Substitutions in a minibinder against an Araneus ventricosus nuclease-family protein

A phenylalanine in a loop near the C-terminus marks one end of this binding site, just beyond a largely hydrophobic strand. The target is an endonuclease/exonuclease/phosphatase domain-containing protein from Araneus ventricosus, possibly a single domain of it, and the binder has 71 residues. All structures and binding outcomes here come from computation, not experiment.

Target sequence: MVYLIQWNARGLRNKVLAKKSILKADIIAIQETFLTSSVNFALPSKILYRTDRHSSLSGGLLIGINEKFPSHIVQLQLPPSEVEVQAVRIVIESKSILIINICSPHGNFEPSFLANLYQSISPPFIIVGDFNVHY

Starting binder sequence: LKANLIILNDGKHVTVYEYKVKEKKADKLVQLALSELIEAKVGKKAKGITVEGIKYDAETDILTFELRFTN

Initially, the binder's first strand pairs with target residues F125 to F131, and its last strand pairs with target V2 to Q6. Each mutant is made from the template, the best design so far, and replaces it only if predicted to bind better. All substitutions are in the binder.

In L5F+V30F, the original L5 lies against target F131 and hydrogen bonds through its backbone to target G129, while V30 grazes target V133. With these substitutions, the binder is expected to bind more tightly, and the mutant becomes the template. F5 keeps the F131 contact without the backbone bond, and F30 reaches target F109 and F131. An aromatic cluster may explain the gain, though neither substitution can be credited alone.

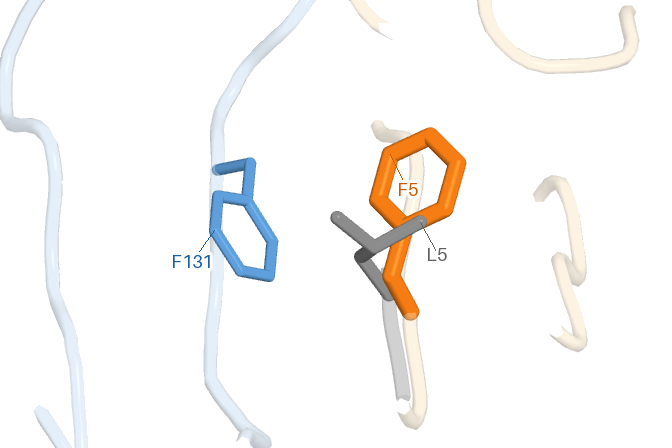
L5F beside target F131, with the old side chain gray, the new one orange and target residues blue. Only one of the repeated predictions is pictured each time, with dashes for its possible hydrogen bonds; only those that persist from model to model count as bonds in the text.

I49Y+L63M replaces I49, which brushes target I97, and L63, whose backbone pairs with target Q6. This sequence is predicted to bind the target more loosely. Y49 only skims target P124 and F125, M63 retains the pairing, and binder F5 gains contact with target V133. These contacts do not explain the decline.

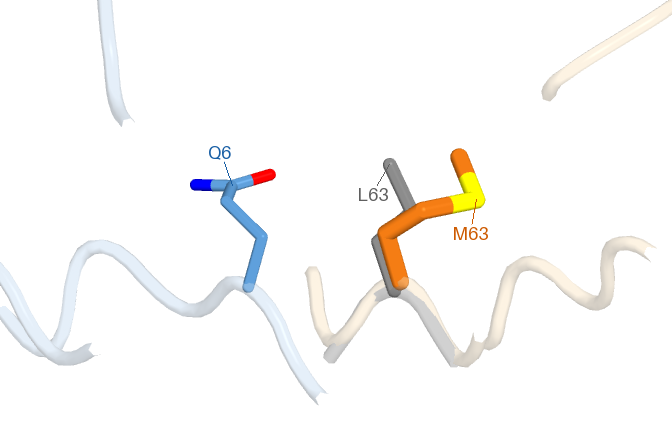
L63M with target Q6.

F5H+I49F alters the ring resting on target F131 and the isoleucine near target I97. Predicted binding strength is lower than for the template. H5 still meets F131, and F49 settles against target I126, which binder I6 no longer touches. Histidine may be too polar for the aromatic cluster, or F49 may displace a useful contact.

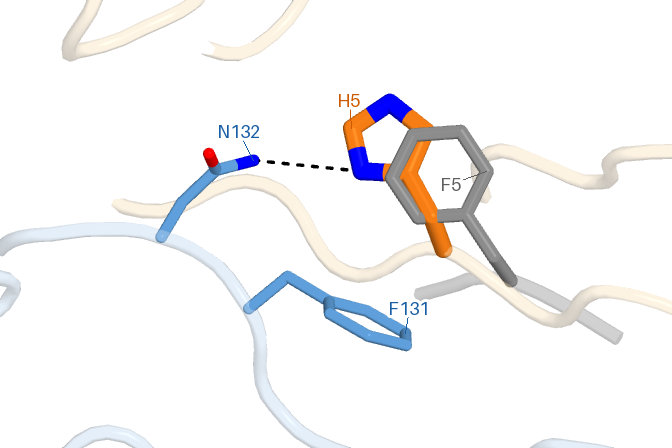
F5H with target F131 and N132.

L34M+D61N changes L34, in faint contact with target L114, and D61, which forms a salt bridge with target R10. The pair weakens modelled binding. M34 finds no lasting partner, and N61 hydrogen bonds to the backbone of target N8 in place of the bridge. Binder K2 also loses its salt bridge to target D130. Lost charge pairing could matter in this arrangement, but the methionine may also be responsible.

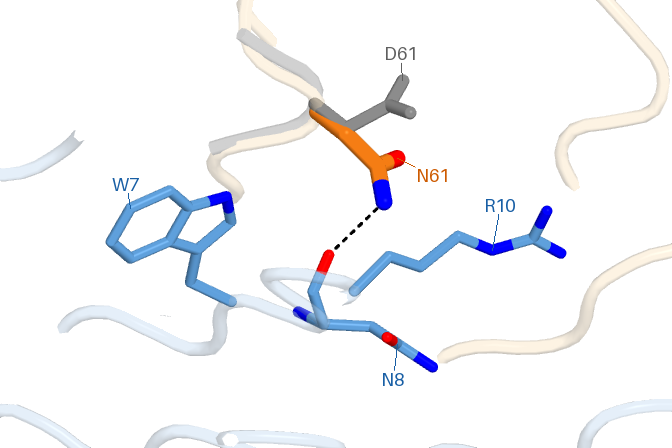
D61N with target W7, N8 and R10.

N4R+N9K replaces N4, which touches and hydrogen bonds to target Q6, and N9, which lies against target P123 and F125 and pairs with the F125 backbone. The binder is expected to bind far less tightly. The mutant cannot be placed reliably on the target, so its contacts are unknown. Long, positively charged side chains may be hard to accommodate along this closely paired strand.

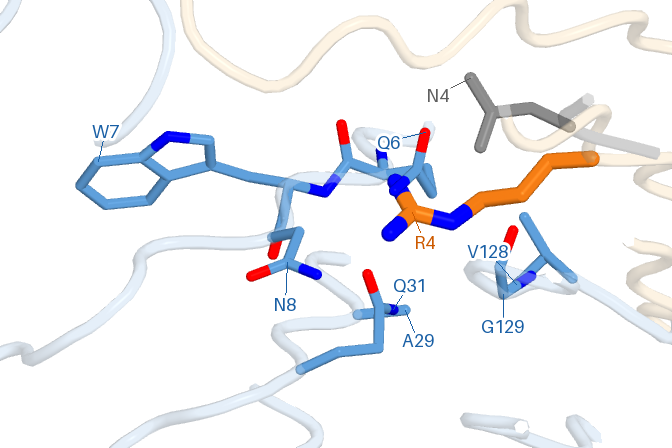
N4R laid onto the earlier design's pose, near target Q6, W7, N8, V128 and G129.

In F5W+L8M, the outgoing F5 contacts target F131 and L8 contacts target I126. This sequence is predicted to bind more loosely. W5 and M8 keep the same partners, leaving the cause unclear. The bulkier indole or the more flexible methionine may simply fit less well.

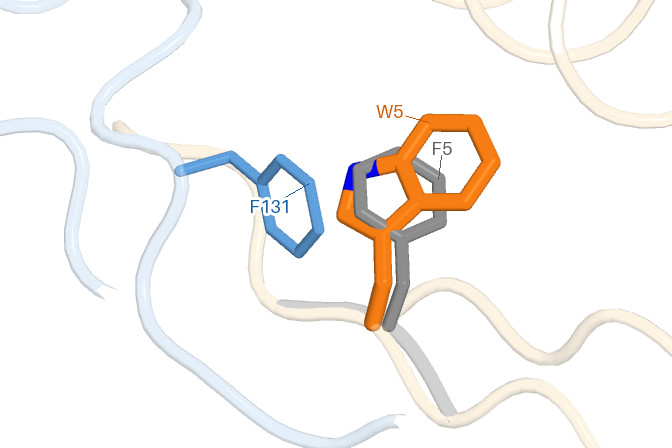
F5W with target F131.

K28Y+R68Q replaces two basic residues that make glancing contact with target Y135 and M1, respectively. Computed binding strength falls below that of the template. Y28 has no persistent contact with the target, and Q68 remains at the fringe of target M1. Such marginal differences offer no clear explanation.

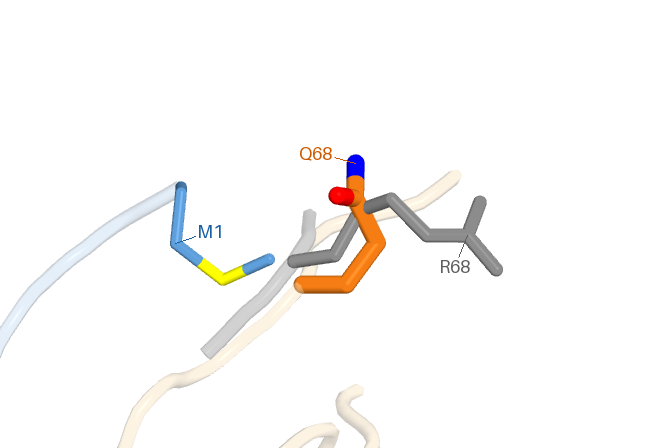
R68Q with target M1.

A33P+D61N changes A33, which grazes target P111, and D61, the salt-bridge partner of target R10. The pair greatly strengthens predicted binding, and this mutant becomes the template. P33 makes no stable target contact, and N61 hydrogen bonds to the backbone of target N8. The binder also repositions, with its L1 now resting on target K95, I97 and P124. Binder K2 leaves both the like charge of target R10 and its salt bridge with target D130, and binder N4 gives up its hydrogen bond to target Q6.

In the resulting template, the first strand runs the opposite way along the target, placing binder N4 by target F125 and binder I7 by target I127 and G129. This rearrangement probably underlies the gain. Proline restricts the backbone and may favor it, but A33P is not tested alone, and the weaker prediction for L34M+D61N shows that N61 is no guarantee of improvement.

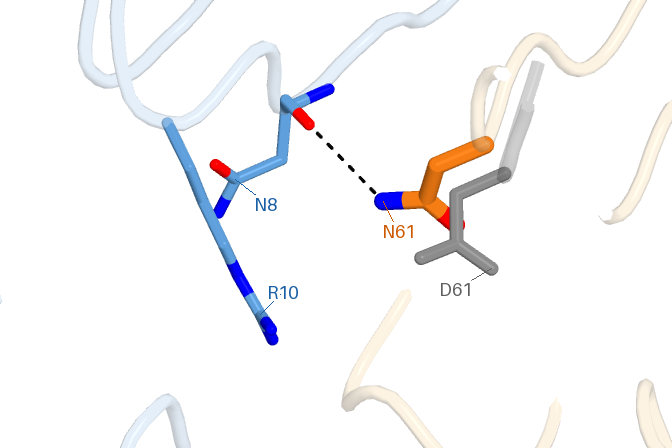
D61N with target N8 and R10.

L63Q replaces a leucine that now both lies against target Q6 and pairs with its backbone. With L63Q, the binder is expected to bind far less tightly. Q63 keeps these interactions, although binder D57 loses a salt bridge with target K19. A polar amide may disrupt nonpolar packing around this strand. The earlier methionine mutant, though confounded by I49Y, hints that leucine's shape matters too.

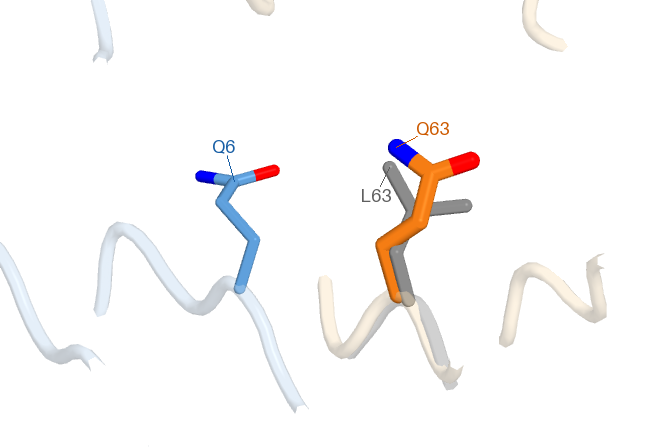
L63Q with target Q6.

In N4D+E52A, the original N4 rests on target P123 and F125 and hydrogen bonds to the F125 backbone, while E52 touches target M1. This sequence is predicted to bind more loosely. D4 and A52 preserve those contacts, but binder L1 loses target P124. A charge beside nonpolar residues may be costly, as may the smaller surface of alanine.

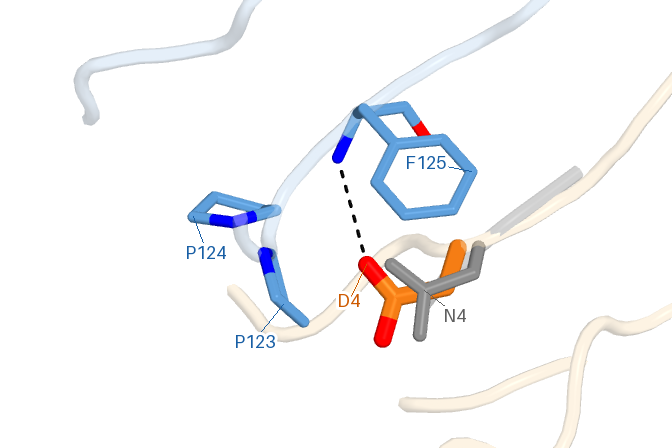
N4D with target P123, P124 and F125.

N4L+I7L changes the same asparagine together with I7, whose backbone pairs with target I127 and G129. Modelled binding strength is lower than for the template. L4 stays against target P123 and F125 but loses the hydrogen bond. Binder L7 keeps its pairing and adds contacts with target L4, I126 and V128, while binder I49 and F69 reach target I126 and K95, respectively. The extra packing may not offset the lost bond or the lower strand propensity of leucine relative to isoleucine.

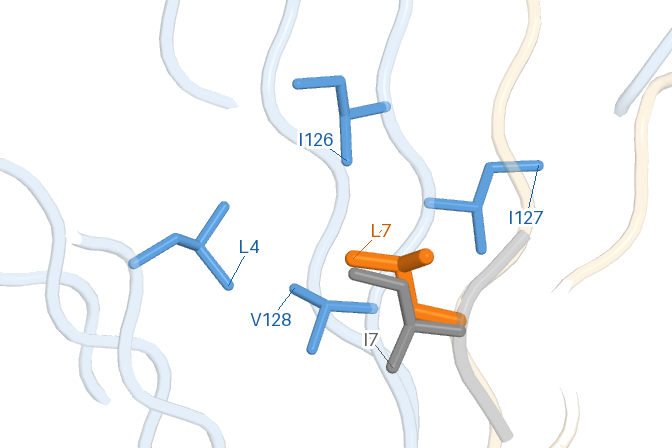
I7L with target L4, I126, I127 and V128.

F5L restores the starting residue at a position that now touches target I126 and pairs with the backbone of target F125 and I127. It strengthens predicted binding and is carried into the template. L5 keeps these interactions, binder V21 gains contact with target P123, and the salt bridge from binder D57 to target K19 disappears. With position 5 no longer beside target F131, a smaller aliphatic side chain probably fits better than a ring.

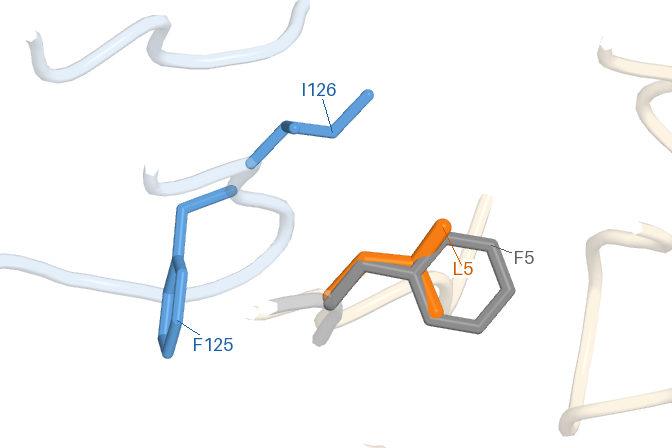
F5L with target F125 and I126.

I6L replaces an isoleucine lying against target Y118 and I127. With I6L, the binder is expected to bind about as tightly, so the template stands. L6 retains I127 but loses Y118, which suggests that the tyrosine contact is dispensable at this position.

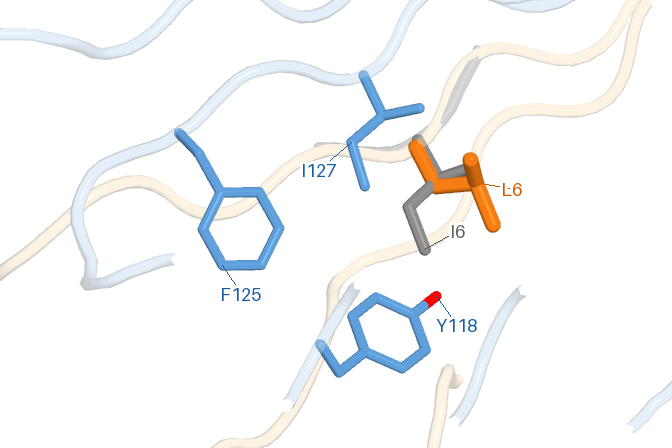
I6L with target Y118, F125 and I127.

D57E lengthens an acidic side chain that only just reaches target K19. This sequence is predicted to bind with essentially unchanged tightness. E57 lies against K19, forms a salt bridge with it and hydrogen bonds to target S21, and binder I62 also meets K19. The new polar interactions may do little more than repay the cost of shedding water and ordering a longer side chain.

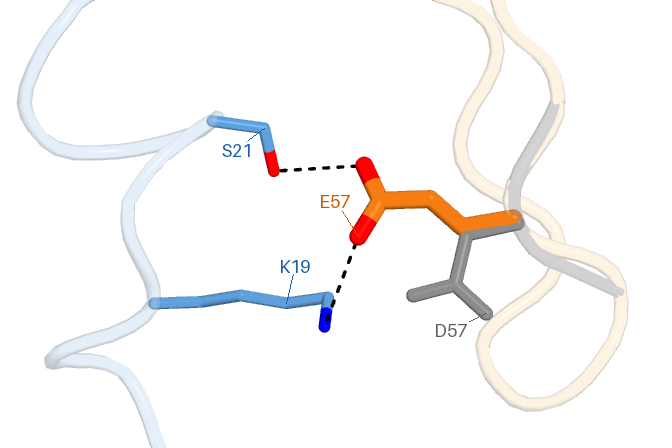
D57E with target K19 and S21.

R68K exchanges one basic residue for another at a position that skims target M1. Computed binding strength is about level with the template. K68 makes the same faint contact, consistent with a peripheral position that accepts either side chain.

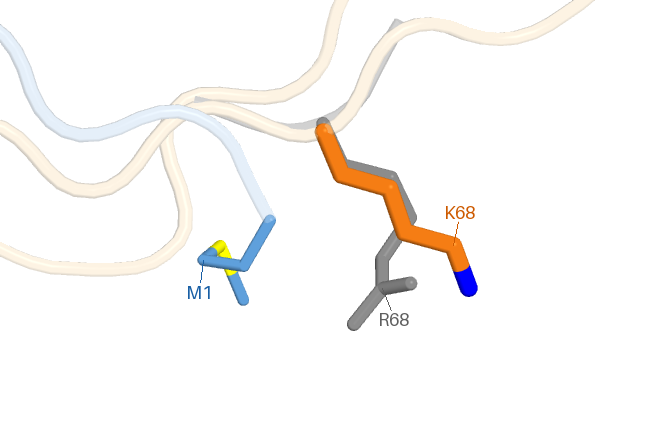
R68K with target M1.

N4L+L67I replaces N4, hydrogen bonded to the target F125 backbone, and L67, which pairs with target V2 and touches target L4. The combination weakens predicted binding. Binder L4 again contacts target P123 and F125 without the hydrogen bond, I67 keeps the leucine's partners, and binder V21 loses target P123. The shared decline of both N4L mutants points toward the asparagine, although neither isolates it.

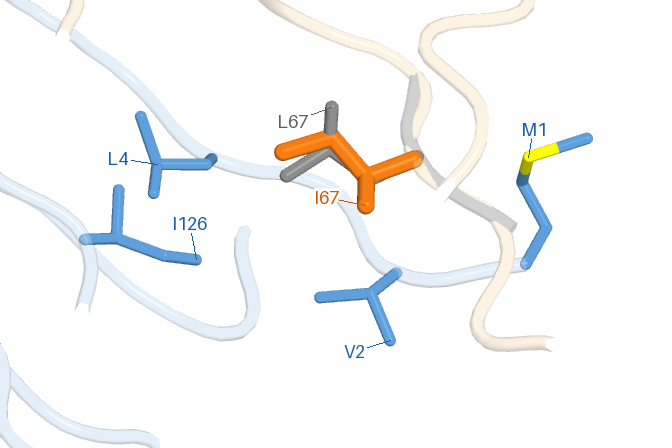
L67I with target M1, V2, L4 and I126.

L1M changes the binder's first residue, which rests on target K95, I97 and P124. The binder is expected to bind about as tightly. Methionine reaches the same residues, so this patch appears to accept either nonpolar side chain.

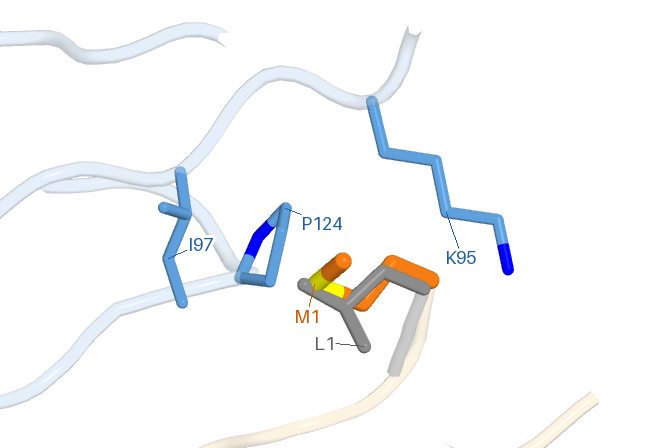
L1M with target K95, I97 and P124.

In K2I+E66D, the outgoing K2 grazes target P124, and E66 lies against target M1 and Y3. This sequence is predicted to bind with roughly unchanged tightness. I2 settles on target K95, I97 and P124, and D66 keeps the glutamate's partners, but binder A3 loses its backbone bond to target F125. Added packing and lost pairing may cancel.

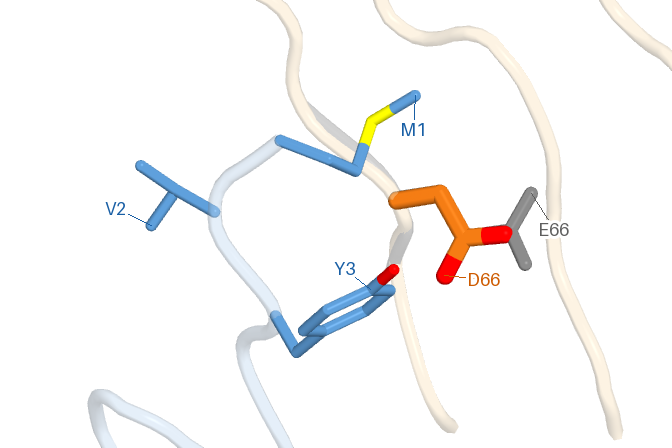
E66D with target M1, V2 and Y3.

L1I introduces a beta-branched residue where leucine covers target K95, I97 and P124. Modelled binding strength is about level with the template. Binder I1 merely brushes P124, suggesting that close packing by the first residue adds little.

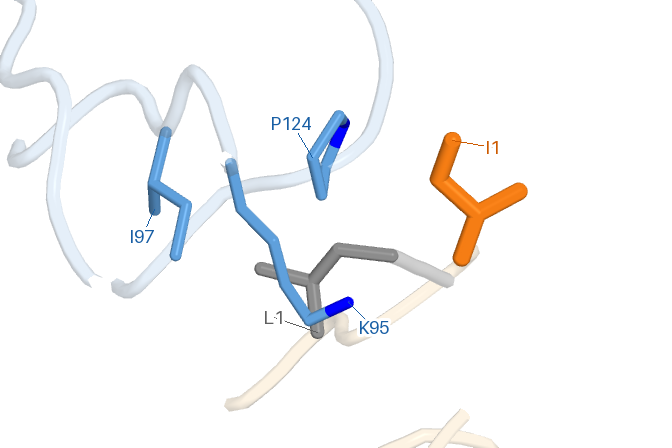
L1I with target K95, I97 and P124.

The best design overall is the template obtained with F5L. Because position 5 has reverted, it differs from the start only by V30F+A33P+D61N. It is predicted to bind far better than the starting binder, and its interface is modelled with confidence.

Final binder sequence: LKANLIILNDGKHVTVYEYKVKEKKADKLFQLPLSELIEAKVGKKAKGITVEGIKYDAETNILTFELRFTN

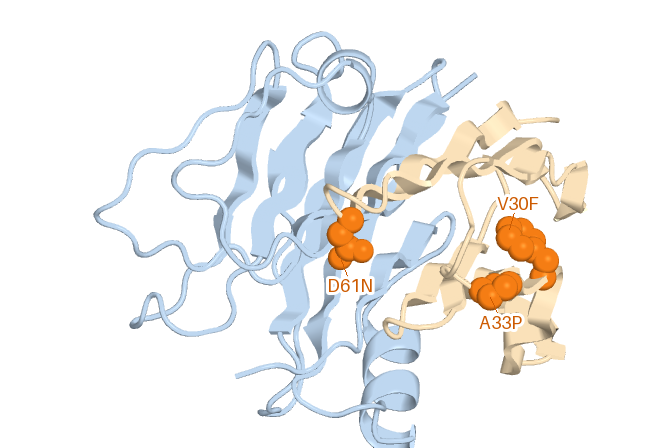
The whole final complex, with the target pale blue, the binder pale orange and side chains that differ from the start as orange spheres.

For this target, the predictions favor a binder that pairs its backbone with both target segments, using binder residues 3 to 9 along F125 to F131 and binder L63, F65 and L67 along Q6, L4 and V2. Nonpolar side chains cover these strands and their surroundings. Binder L5 meets target I126, L8 meets target F109 and F131, Y19 meets target Y118 and F125, and I62 meets target I5, W7 and I22. The clearest preferences are for leucine over phenylalanine at binder position 5 in this arrangement, and for leucine over glutamine at 63.

With less certainty, since the evidence comes from paired substitutions, the predictions favor keeping P33 with N61, and small neutral amides at binder positions 4 and 9, which hydrogen bond to the target's F125 backbone and Q6. They argue against long basic residues at 4 and 9 together, and against giving up the position 4 hydrogen bond for more hydrophobic contact. Binder positions 1, 6, 57 and 68 tolerate conservative substitutions, and an added salt bridge to target K19 brings no clear predicted benefit.